# Mutating an antibody against a D-alanine ligase subunit

A methionine projects from a helix at the centre of this site, with greasy side chains around it and charged ones toward the edges. It belongs to the target, D-alanine--poly(phosphoribitol) ligase subunit 2 from Actinomycetes, shown here as what may be a single domain. The binder was an antibody Fv. Every structure and every effect on binding described here was computed, and none was measured.

Target sequence: MTTSSNRPAPESTGDPGTVQTDLLRFLEKRTGRVWATDADVFGTGGLSSLFAMELVVHLERTYGISVRGADLRMENFRTVLQMAALVERLRPPASGGPGA

Starting antibody: VH: EVQLVESGGGLVQPGGSLRLSCAASGFTPGFPAIHWVRQAPGKGLEWVASIMEFLDFRSYADSVKGRFTISADTSKNTAYLQMNSLRAEDTAVYYCARDDFTRITIDGEPGFEIKNYWGQGTLVTVSS VL: DIQMTQSPSSLSASVGDRVTITCRASQSIYNNLAWYQQKPGKAPKLLIYSASTLQSGVPSRFSGSRSGTDFTLTISSLQPEDFATYYCQQEGIEPLTFGQGTKVEIK

Backbone model:
Amino acid sequence: MTTSSNRPAPESTGDPGTVQTDLLRFLEKRTGRVWATDADVFGTGGLSSLFAMELVVHLERTYGISVRGADLRMENFRTVLQMAALVERLRPPASGGPGA
Amino acid sequence: EVQLVESGGGLVQPGGSLRLSCAASGFTPGFPAIHWVRQAPGKGLEWVASIMEFLDFRSYADSVKGRFTISADTSKNTAYLQMNSLRAEDTAVYYCARDDFTRITIDGEPGFEIKNYWGQGTLVTVSS
Amino acid sequence: DIQMTQSPSSLSASVGDRVTITCRASQSIYNNLAWYQQKPGKAPKLLIYSASTLQSGVPSRFSGSRSGTDFTLTISSLQPEDFATYYCQQEGIEPLTFGQGTKVEIK
Repeated sequence: MTTSSNRPAPESTGDPGTVQTDLLRFLEKRTGRVWATDADVFGTGGLSSLFAMELVVHLERTYGISVRGADLRMENFRTVLQMAALVERLRPPASGGPGA
Repeated sequence: EVQLVESGGGLVQPGGSLRLSCAASGFTPGFPAIHWVRQAPGKGLEWVASIMEFLDFRSYADSVKGRFTISADTSKNTAYLQMNSLRAEDTAVYYCARDDFTRITIDGEPGFEIKNYWGQGTLVTVSS
Repeated sequence: DIQMTQSPSSLSASVGDRVTITCRASQSIYNNLAWYQQKPGKAPKLLIYSASTLQSGVPSRFSGSRSGTDFTLTISSLQPEDFATYYCQQEGIEPLTFGQGTKVEIK
């Protein structure tokens, strides 16, 4: 509950720590609360079903990914950690990979 | 044409049970959210429960937690509200509402649009 | 729970009047607010979602705005078919909550 003031400045978009930091900032802005990376955002007093769709669109817009089919499930969105992992799994490889 | 039809309302004694159905027809496949909203006679609207089946998401108003269960059968395009341990204060018209989310592009960016639909309502009366 | 305080609870107006209804959230809900219209014996009808986005098929005389936790529904020139009860609903944080309603009556 009282951990928000000691966090380092957000890093730039493009690595996993930056994704988590950006998502925590997004959630804080939208909810007026500070969130832990492992907190269930859909528990009692949590985000609505409408917000779940807003999160999907936010991730797609911010990270250039497409969340479809089997990836569109609650276990990928329940915590900031899970959302960051989803982003990393779906994100195109950084520069130059021939197999991408 | 799109249509939502509630059924299953009626008169029931306190402590009894009813199961409401919300049958949807004419909708394209997608990612719906289904809500039950009730309105006591002469009163305002009260949210009761929501489901997004494709996310395995269910939620309830505090006044009904532990007594009501929302569910859906996507193969029948039907949502349900199982109401147990009914009380006089549960007396209301129960509406089924549906939000369809369509992904769209807004100025080159991902977005979504909502289309909202309501059924006609079904009356539940809890009385001795 | 997020309390939605709607005002006024009722008003009387004439055709052609500009009508303003306000709704205040007890805490931040960002733009996750909808406005509904309900006529007697009928289901509610969505007018505006996301605070200011007009639902398809809703006349442009309806508009919504947000200033912090204060939300406003405006009818720029009231028409005979607009006499109804209006509800706001917050859709961001569970439990979802409605305002108590505003009845708009003919003067």

Numbering runs sequentially along each chain. Antibody residues are labelled heavy or light, and all others belong to the target. A script chose the mutations, and each variant was built on and compared with the incumbent, the best design up to that point.

In the starting model, the heavy chain's CDR-H2 covered target Phe42, Ser49 and the stretch from Leu72 to Met74. CDR-H3 lay along the helix from Leu50 to Arg61. The light chain met Arg30 and hydrogen bonded to the loop carrying Gly46 and Ser48.

## Heavy Phe101 to Leu

Changing heavy Phe101 to Leu gave a poorer predicted binder. This CDR-H3 ring had rested against target Leu50 and Met53, whereas leucine reached only Met53. Heavy Phe112 also lost touch with Leu50. Both side chains are hydrophobic, so the broader ring probably mattered for covering Leu50. The phenylalanine stayed.

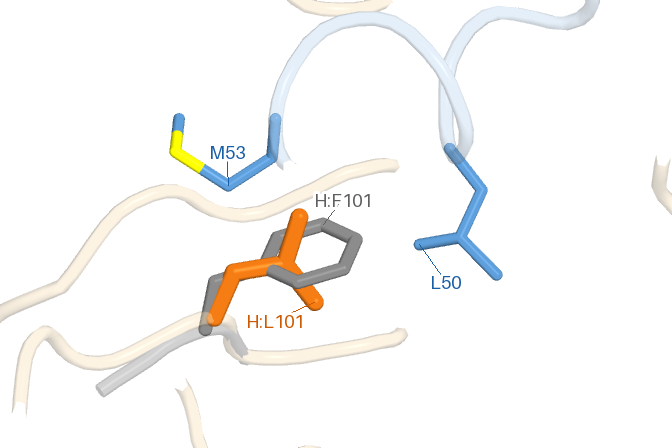
Heavy Phe101 to Leu beside target Leu50 and Met53, with the old side chain gray, the new one orange and target residues blue. The close-ups each come from a single predicted structure, whose polar contacts are dashed; the discussion ignores those that don't recur across predictions.

## Heavy Phe57 to Val, heavy Arg103 to Asn, light Tyr30 to Glu and light Gly92 to Arg

Together, these four mutations made the modelled interaction much weaker, and the variant was dropped. It could not be placed reliably on the target, so only the old contacts are known.

Heavy Phe57 had touched target Phe42, Ser48, Ser49 and Met74. Heavy Arg103 had formed a salt bridge with Glu60 and a hydrogen bond to the Val67 backbone. Light Tyr30 had leaned on target Arg30, and light Gly92 had bonded to Ser48 through its backbone. No single mutation can be blamed.

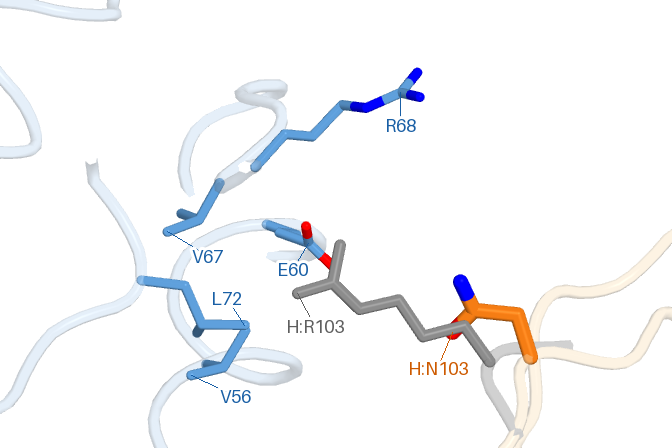
Heavy Arg103 to Asn, laid onto the earlier design's pose, near target Val56, Glu60, Val67, Arg68 and Leu72.

## Heavy Phe54 to Tyr

Predicted binding was essentially unchanged by heavy Phe54 to Tyr. Either ring at this CDR-H2 position lay against target Leu72, and the added hydroxyl found no hydrogen-bond partner on the target. The incumbent was kept.

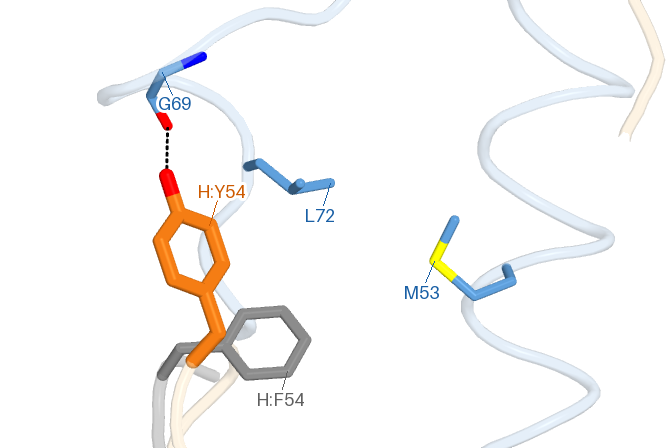
Heavy Phe54 to Tyr among target Met53, Gly69 and Leu72.

## Light Tyr30 to Arg

With light Tyr30 changed to Arg, the modelled interaction got weaker. The new CDR-L1 side chain still touched target Arg30, but it brought one positive charge close to another, and repulsion is a plausible cause. Heavy-chain contacts with Glu60, Arg61 and Arg73 also disappeared. Tyrosine, which can lie against an arginine without repelling it, was retained.

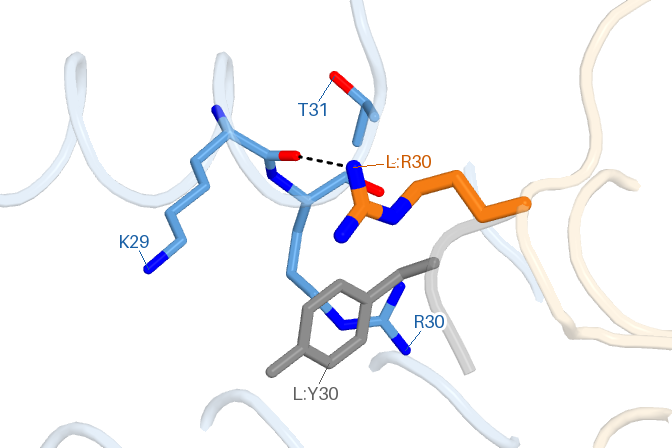
Light Tyr30 to Arg next to target Lys29, Arg30 and Thr31.

## Light Leu96 to Phe

Light Leu96 to Phe produced a poorer predicted binder and was discarded. The leucine in CDR-L3 had only grazed target Ser48, and phenylalanine made fuller contact. However, light Gly92 lost its backbone-to-backbone hydrogen bond with Ser48, light Glu94 left that serine, and light Glu91 left Leu50. The larger ring may have crowded a loop that already fitted closely.

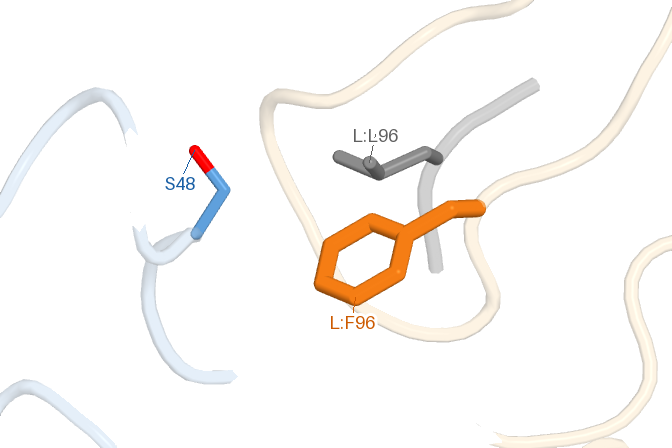
Light Leu96 to Phe beside target Ser48.

## Light Glu94 to Thr

Changing light Glu94 to Thr left the modelled interaction about as strong as before. Both residues bonded to target Gly46 through the backbone. Threonine added another hydrogen bond to Gly46 but gave up the contact with Ser48, while heavy Phe31 gained one with Met53. The glutamate's charge seemed dispensable, but the incumbent stood.

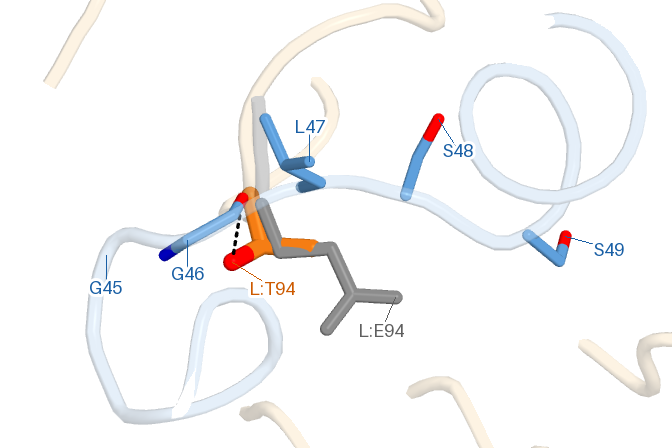
Light Glu94 to Thr along the target stretch from Gly45 to Ser49.

## Heavy Phe57 to Tyr

Heavy Phe57 to Tyr was neither a better nor a poorer predicted binder. Tyrosine kept this CDR-H2 position's contacts with target Phe42 and Ser49 but lost those with Ser48 and Met74. Keeping an aromatic ring against Phe42 may have been enough. The mutation was not carried forward.

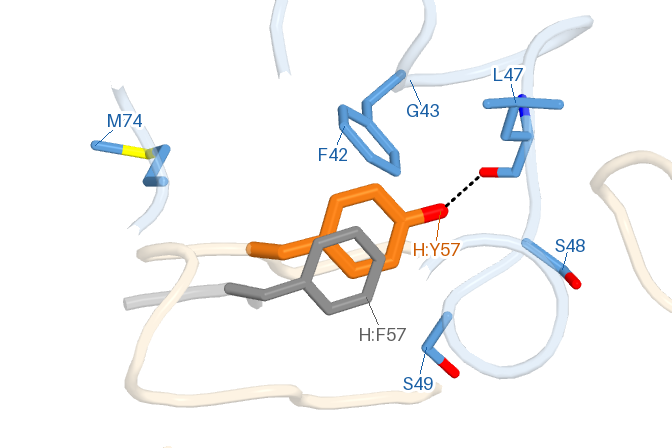
Heavy Phe57 to Tyr with target Phe42, Ser48, Ser49 and Met74 nearby.

## Heavy Phe112 to Gly

Heavy Phe112 to Gly probably weakened the modelled interaction, though this result was uncertain. The CDR-H3 ring had spanned target Leu50, Met53, Glu54 and Val57, and glycine made no lasting contact. Heavy Met52 picked up Ala52, but heavy Glu109 and heavy Pro110 came away from the Glu60 and Arg61 end of the helix. Removing the side chain likely left hydrophobic surface uncovered and loosened the loop. The incumbent remained.

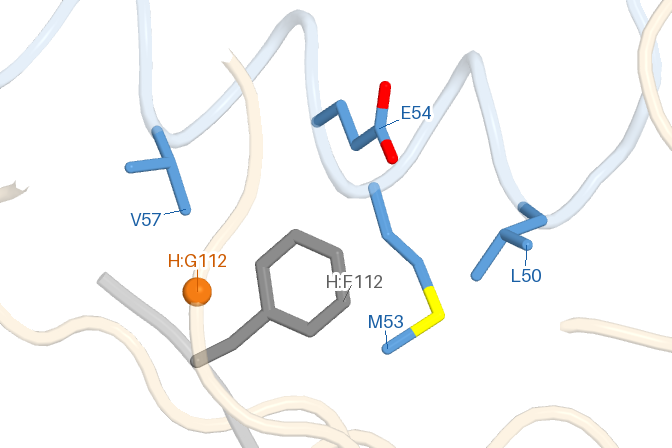
Heavy Phe112 to Gly opposite target Leu50, Met53, Glu54 and Val57.

## Heavy Phe31 to Tyr, light Tyr30 to Val, light Asn32 to Tyr and light Glu94 to Tyr

This combination was a far poorer predicted binder and was set aside. In the incumbent, heavy Phe31 had touched target Leu72, and light Tyr30 had touched target Arg30. Light Asn32 had just brushed Phe51 and Glu54, while light Glu94 had met Gly46 and Ser48. The variant yielded no trustworthy model of the complex, so contacts could not show which mutations were responsible.

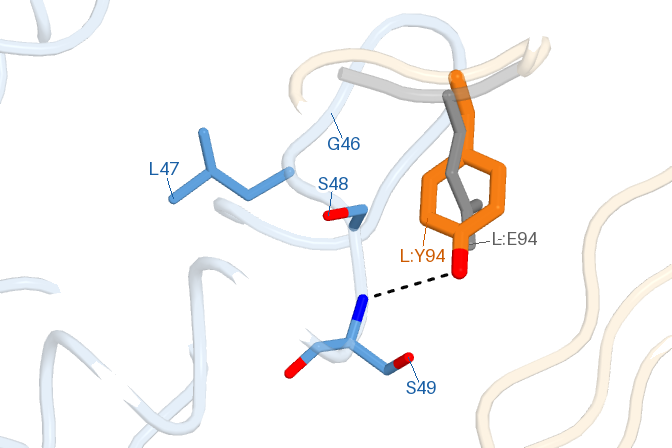
Light Glu94 to Tyr near target Gly46, Leu47, Ser48 and Ser49.

## Heavy Phe112 to Ala

The modelled interaction got weaker when heavy Phe112 became Ala. Like glycine, alanine kept no stable hold on the helix, and this time the antibody settled in a different position. New contacts formed with target Arg30, Thr31 and Leu50, but heavy Met52 lost Met53, heavy Phe57 lost Phe42, and heavy Arg103 lost its bond to Val67. Bulk at this position appeared to help seat the antibody, and phenylalanine was kept.

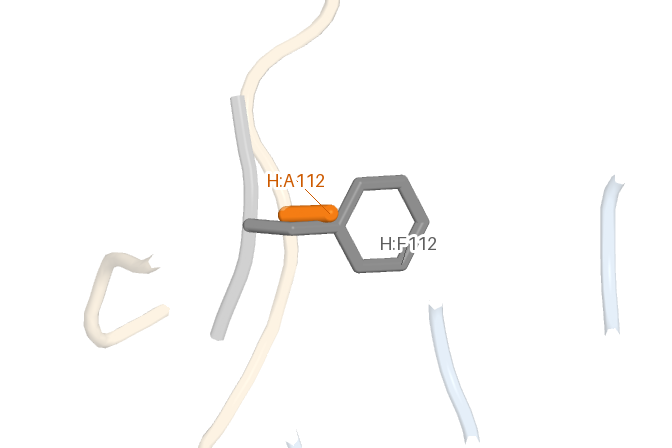
Heavy Phe112 to Ala, with the old binder laid onto the new pose and no target residue close enough to be drawn.

## Light Gly92 to Met

Light Gly92 to Met made a better predicted binder. Glycine had offered only backbone hydrogen bonds to target Ser48. Methionine kept the backbone-to-backbone bond and extended a side chain from CDR-L3 to target Arg30 and Phe51. Elsewhere, heavy Arg103 replaced heavy Met52 against Met53.

A flexible, nonpolar chain suits both an aromatic ring and the hydrocarbon stem of an arginine, which probably explains the gain. This variant became the incumbent.

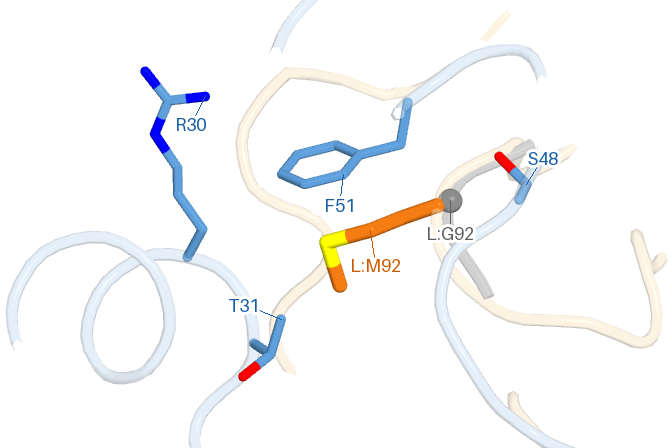
Light Gly92 to Met among target Arg30, Thr31, Ser48 and Phe51.

## Light Ile93 to Ser

Mutating light Ile93 to Ser weakened the modelled interaction. In the new incumbent, this CDR-L3 isoleucine lay against target Leu47. Serine traded that contact for a hydrogen bond to the Gly46 backbone, and light Asn32 gained one to target Arg30. Meanwhile, light Met92 lost Phe51, heavy Phe57 lost Phe42 and heavy Arg103 lost Met53. The polar gains apparently did not repay the lost packing, so isoleucine stayed.

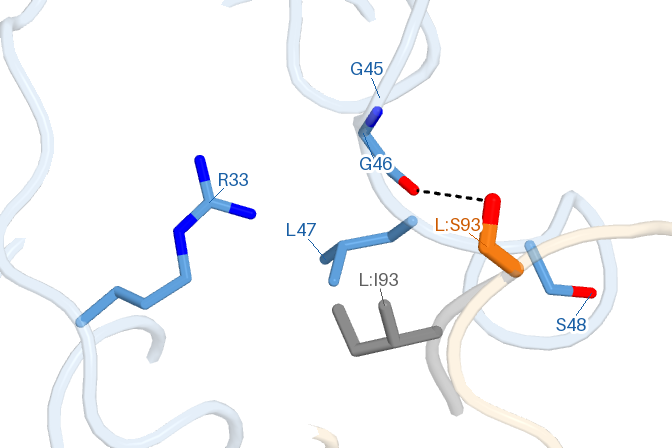
Light Ile93 to Ser beside target Gly45, Gly46, Leu47 and Ser48.

## Heavy Pro110 to Tyr

Heavy Pro110 to Tyr made no clear difference to predicted binding. Tyrosine touched target Glu60 and Arg61, as the CDR-H3 proline had, but lacked its backbone hydrogen bond to Arg61. Gains and losses elsewhere seemed to balance. The larger side chain reached no new target residue and was not adopted.

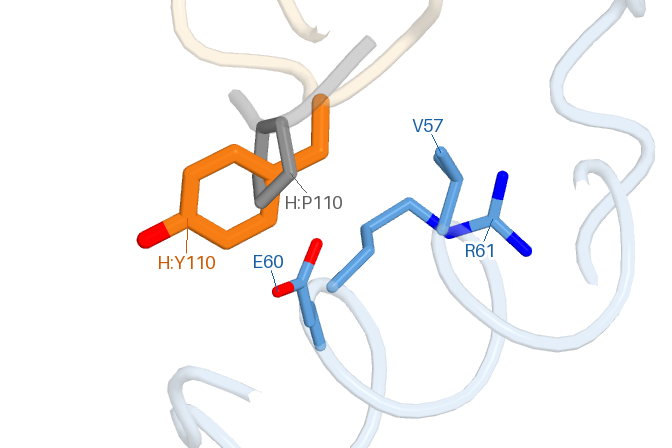
Heavy Pro110 to Tyr facing target Val57, Glu60 and Arg61.

## Heavy Pro110 to Leu

The modelled interaction got stronger with heavy Pro110 to Leu. Leucine kept the Glu60 contact and the backbone hydrogen bond to Arg61, and it exchanged packing against Arg61 for packing against Val57. Around Met53, heavy Met52 and heavy Phe54 took over from heavy Arg103 and heavy Phe112.

Reaching the nonpolar Val57 while keeping the hydrogen bond may explain the gain, since tyrosine had done neither. This variant took over as the incumbent.

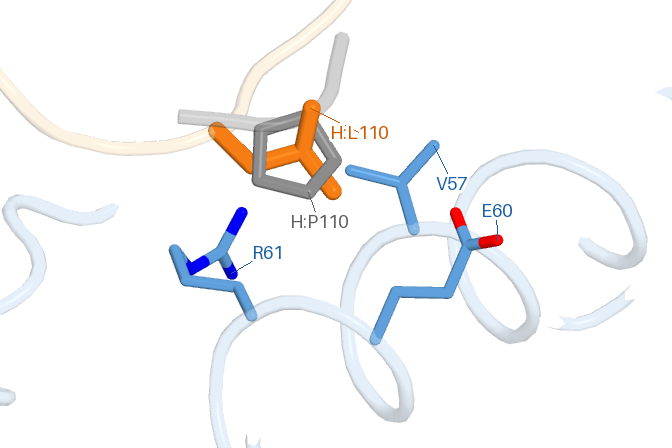
Heavy Pro110 to Leu facing target Val57, Glu60 and Arg61.

## Heavy Phe112 to Leu

Predicted binding held level when heavy Phe112 was changed to Leu. The ring had by then been touching target Glu54 and Val57, and leucine touched Met53 and Val57. Heavy Glu109 regained Arg61, while light-chain hydrogen bonds to target Arg30 and Glu54 were lost. Alongside the glycine and alanine results, this suggested a need for hydrophobic bulk, aromatic or not. The incumbent was unchanged.

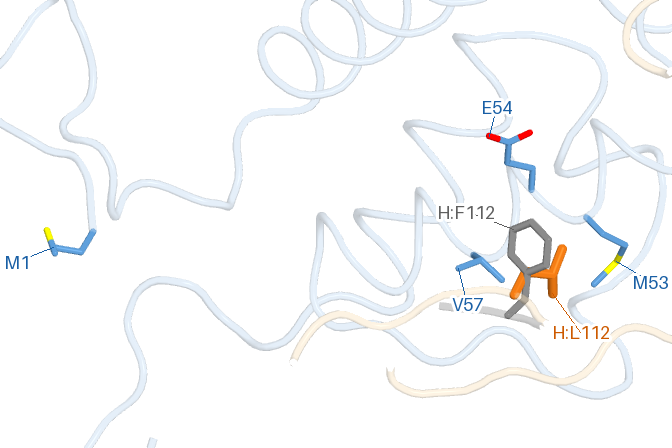
Heavy Phe112 to Leu against target Met53, Glu54 and Val57.

## Light Ile93 to Ser, with heavy Leu110 present

On this background, light Ile93 to Ser again gave a poorer predicted binder and was rejected. Where isoleucine had nestled against target Leu47, serine only skimmed the loop, and the antibody moved on the target. Light Met92 reached Leu47 instead, but heavy Asp99 lost Leu50 and heavy Arg103 lost its packing against Glu60. As a lone change, serine seemed too small to replace the isoleucine.

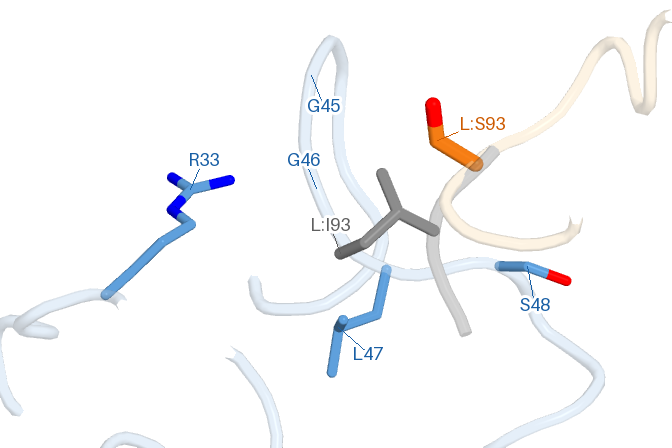
Light Ile93 to Ser near target Gly46, Leu47 and Ser48.

## Heavy Phe31 to Pro, heavy Phe112 to Leu, light Asn32 to Tyr and light Ile93 to Ser

These four mutations together gave a better predicted binder, and all were carried forward. Light Asn32 had hydrogen bonded to target Glu54. Its replacement, tyrosine, bonded to target Arg30 and lay against Arg30, Phe51 and Glu54. Heavy Leu112 covered Met53, Glu54 and Val57, and light Ser93 this time kept contact with Leu47. Heavy Pro31 gave up the CDR-H1 contact with Leu72, while heavy Ile114 replaced heavy His35 and heavy Asp99 against Leu50.

The tyrosine's broad contact is a tempting explanation, but it was never tested alone and had also appeared in a far poorer predicted binder. The serine had lowered predicted binding twice by itself. The credit therefore belongs to the combination.

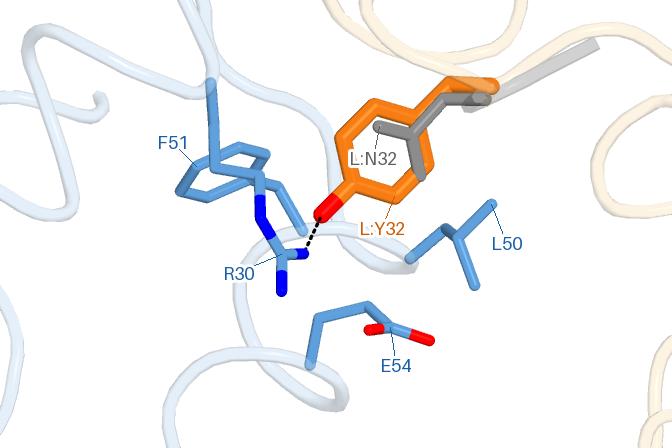
Light Asn32 to Tyr among target Arg30, Leu50, Phe51 and Glu54.

## The resulting design

That last variant was the best overall, a far better predicted binder than the start, with a confidently modelled interface. It carried heavy Pro31, Leu110 and Leu112, and light Tyr32, Met92 and Ser93.

Final antibody: VH: EVQLVESGGGLVQPGGSLRLSCAASGFTPGPPAIHWVRQAPGKGLEWVASIMEFLDFRSYADSVKGRFTISADTSKNTAYLQMNSLRAEDTAVYYCARDDFTRITIDGELGLEIKNYWGQGTLVTVSS VL: DIQMTQSPSSLSASVGDRVTITCRASQSIYNYLAWYQQKPGKAPKLLIYSASTLQSGVPSRFSGSRSGTDFTLTISSLQPEDFATYYCQQEMSEPLTFGQGTKVEIK

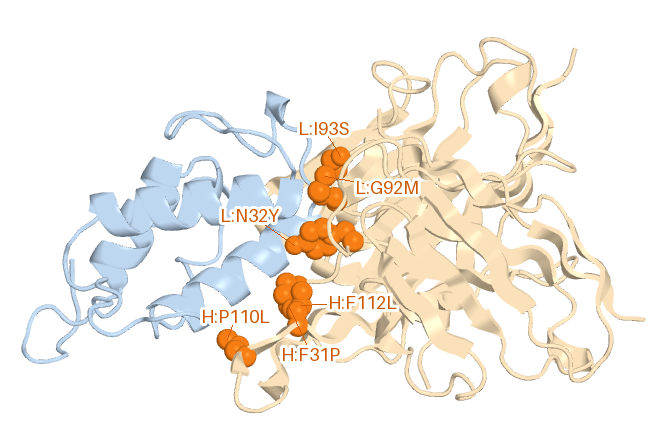
The final complex, with the target pale blue, the antibody pale orange and side chains that differ from the start as orange spheres.

## What this target wants from a binder

The predictions favored hydrophobic cover along the target helix at Leu50, Met53 and Val57. That meant phenylalanine over leucine at heavy 101, leucine at heavy 110, and leucine or phenylalanine at heavy 112. Either phenylalanine or tyrosine served at heavy 54 against Leu72 and at heavy 57 against Phe42. Heavy Arg103 kept its salt bridge to Glu60 in the final model, although its value was never isolated.

On the light chain, the predictions favored methionine at 92, reaching target Phe51, with the CDR-L3 backbone bonds to Gly46 and Ser48 intact. Tyrosines at light 30 and 32 suited target Arg30, the latter supported only in combination. Light 93 did better as isoleucine than as serine whenever it was changed alone.

The predictions argued against a positive charge at light 30, a bulky ring at light 96 and a tiny side chain at heavy 112. Added polar groups offered little by themselves, and the single mutations that strengthened predicted binding reached new nonpolar surface while preserving backbone hydrogen bonding.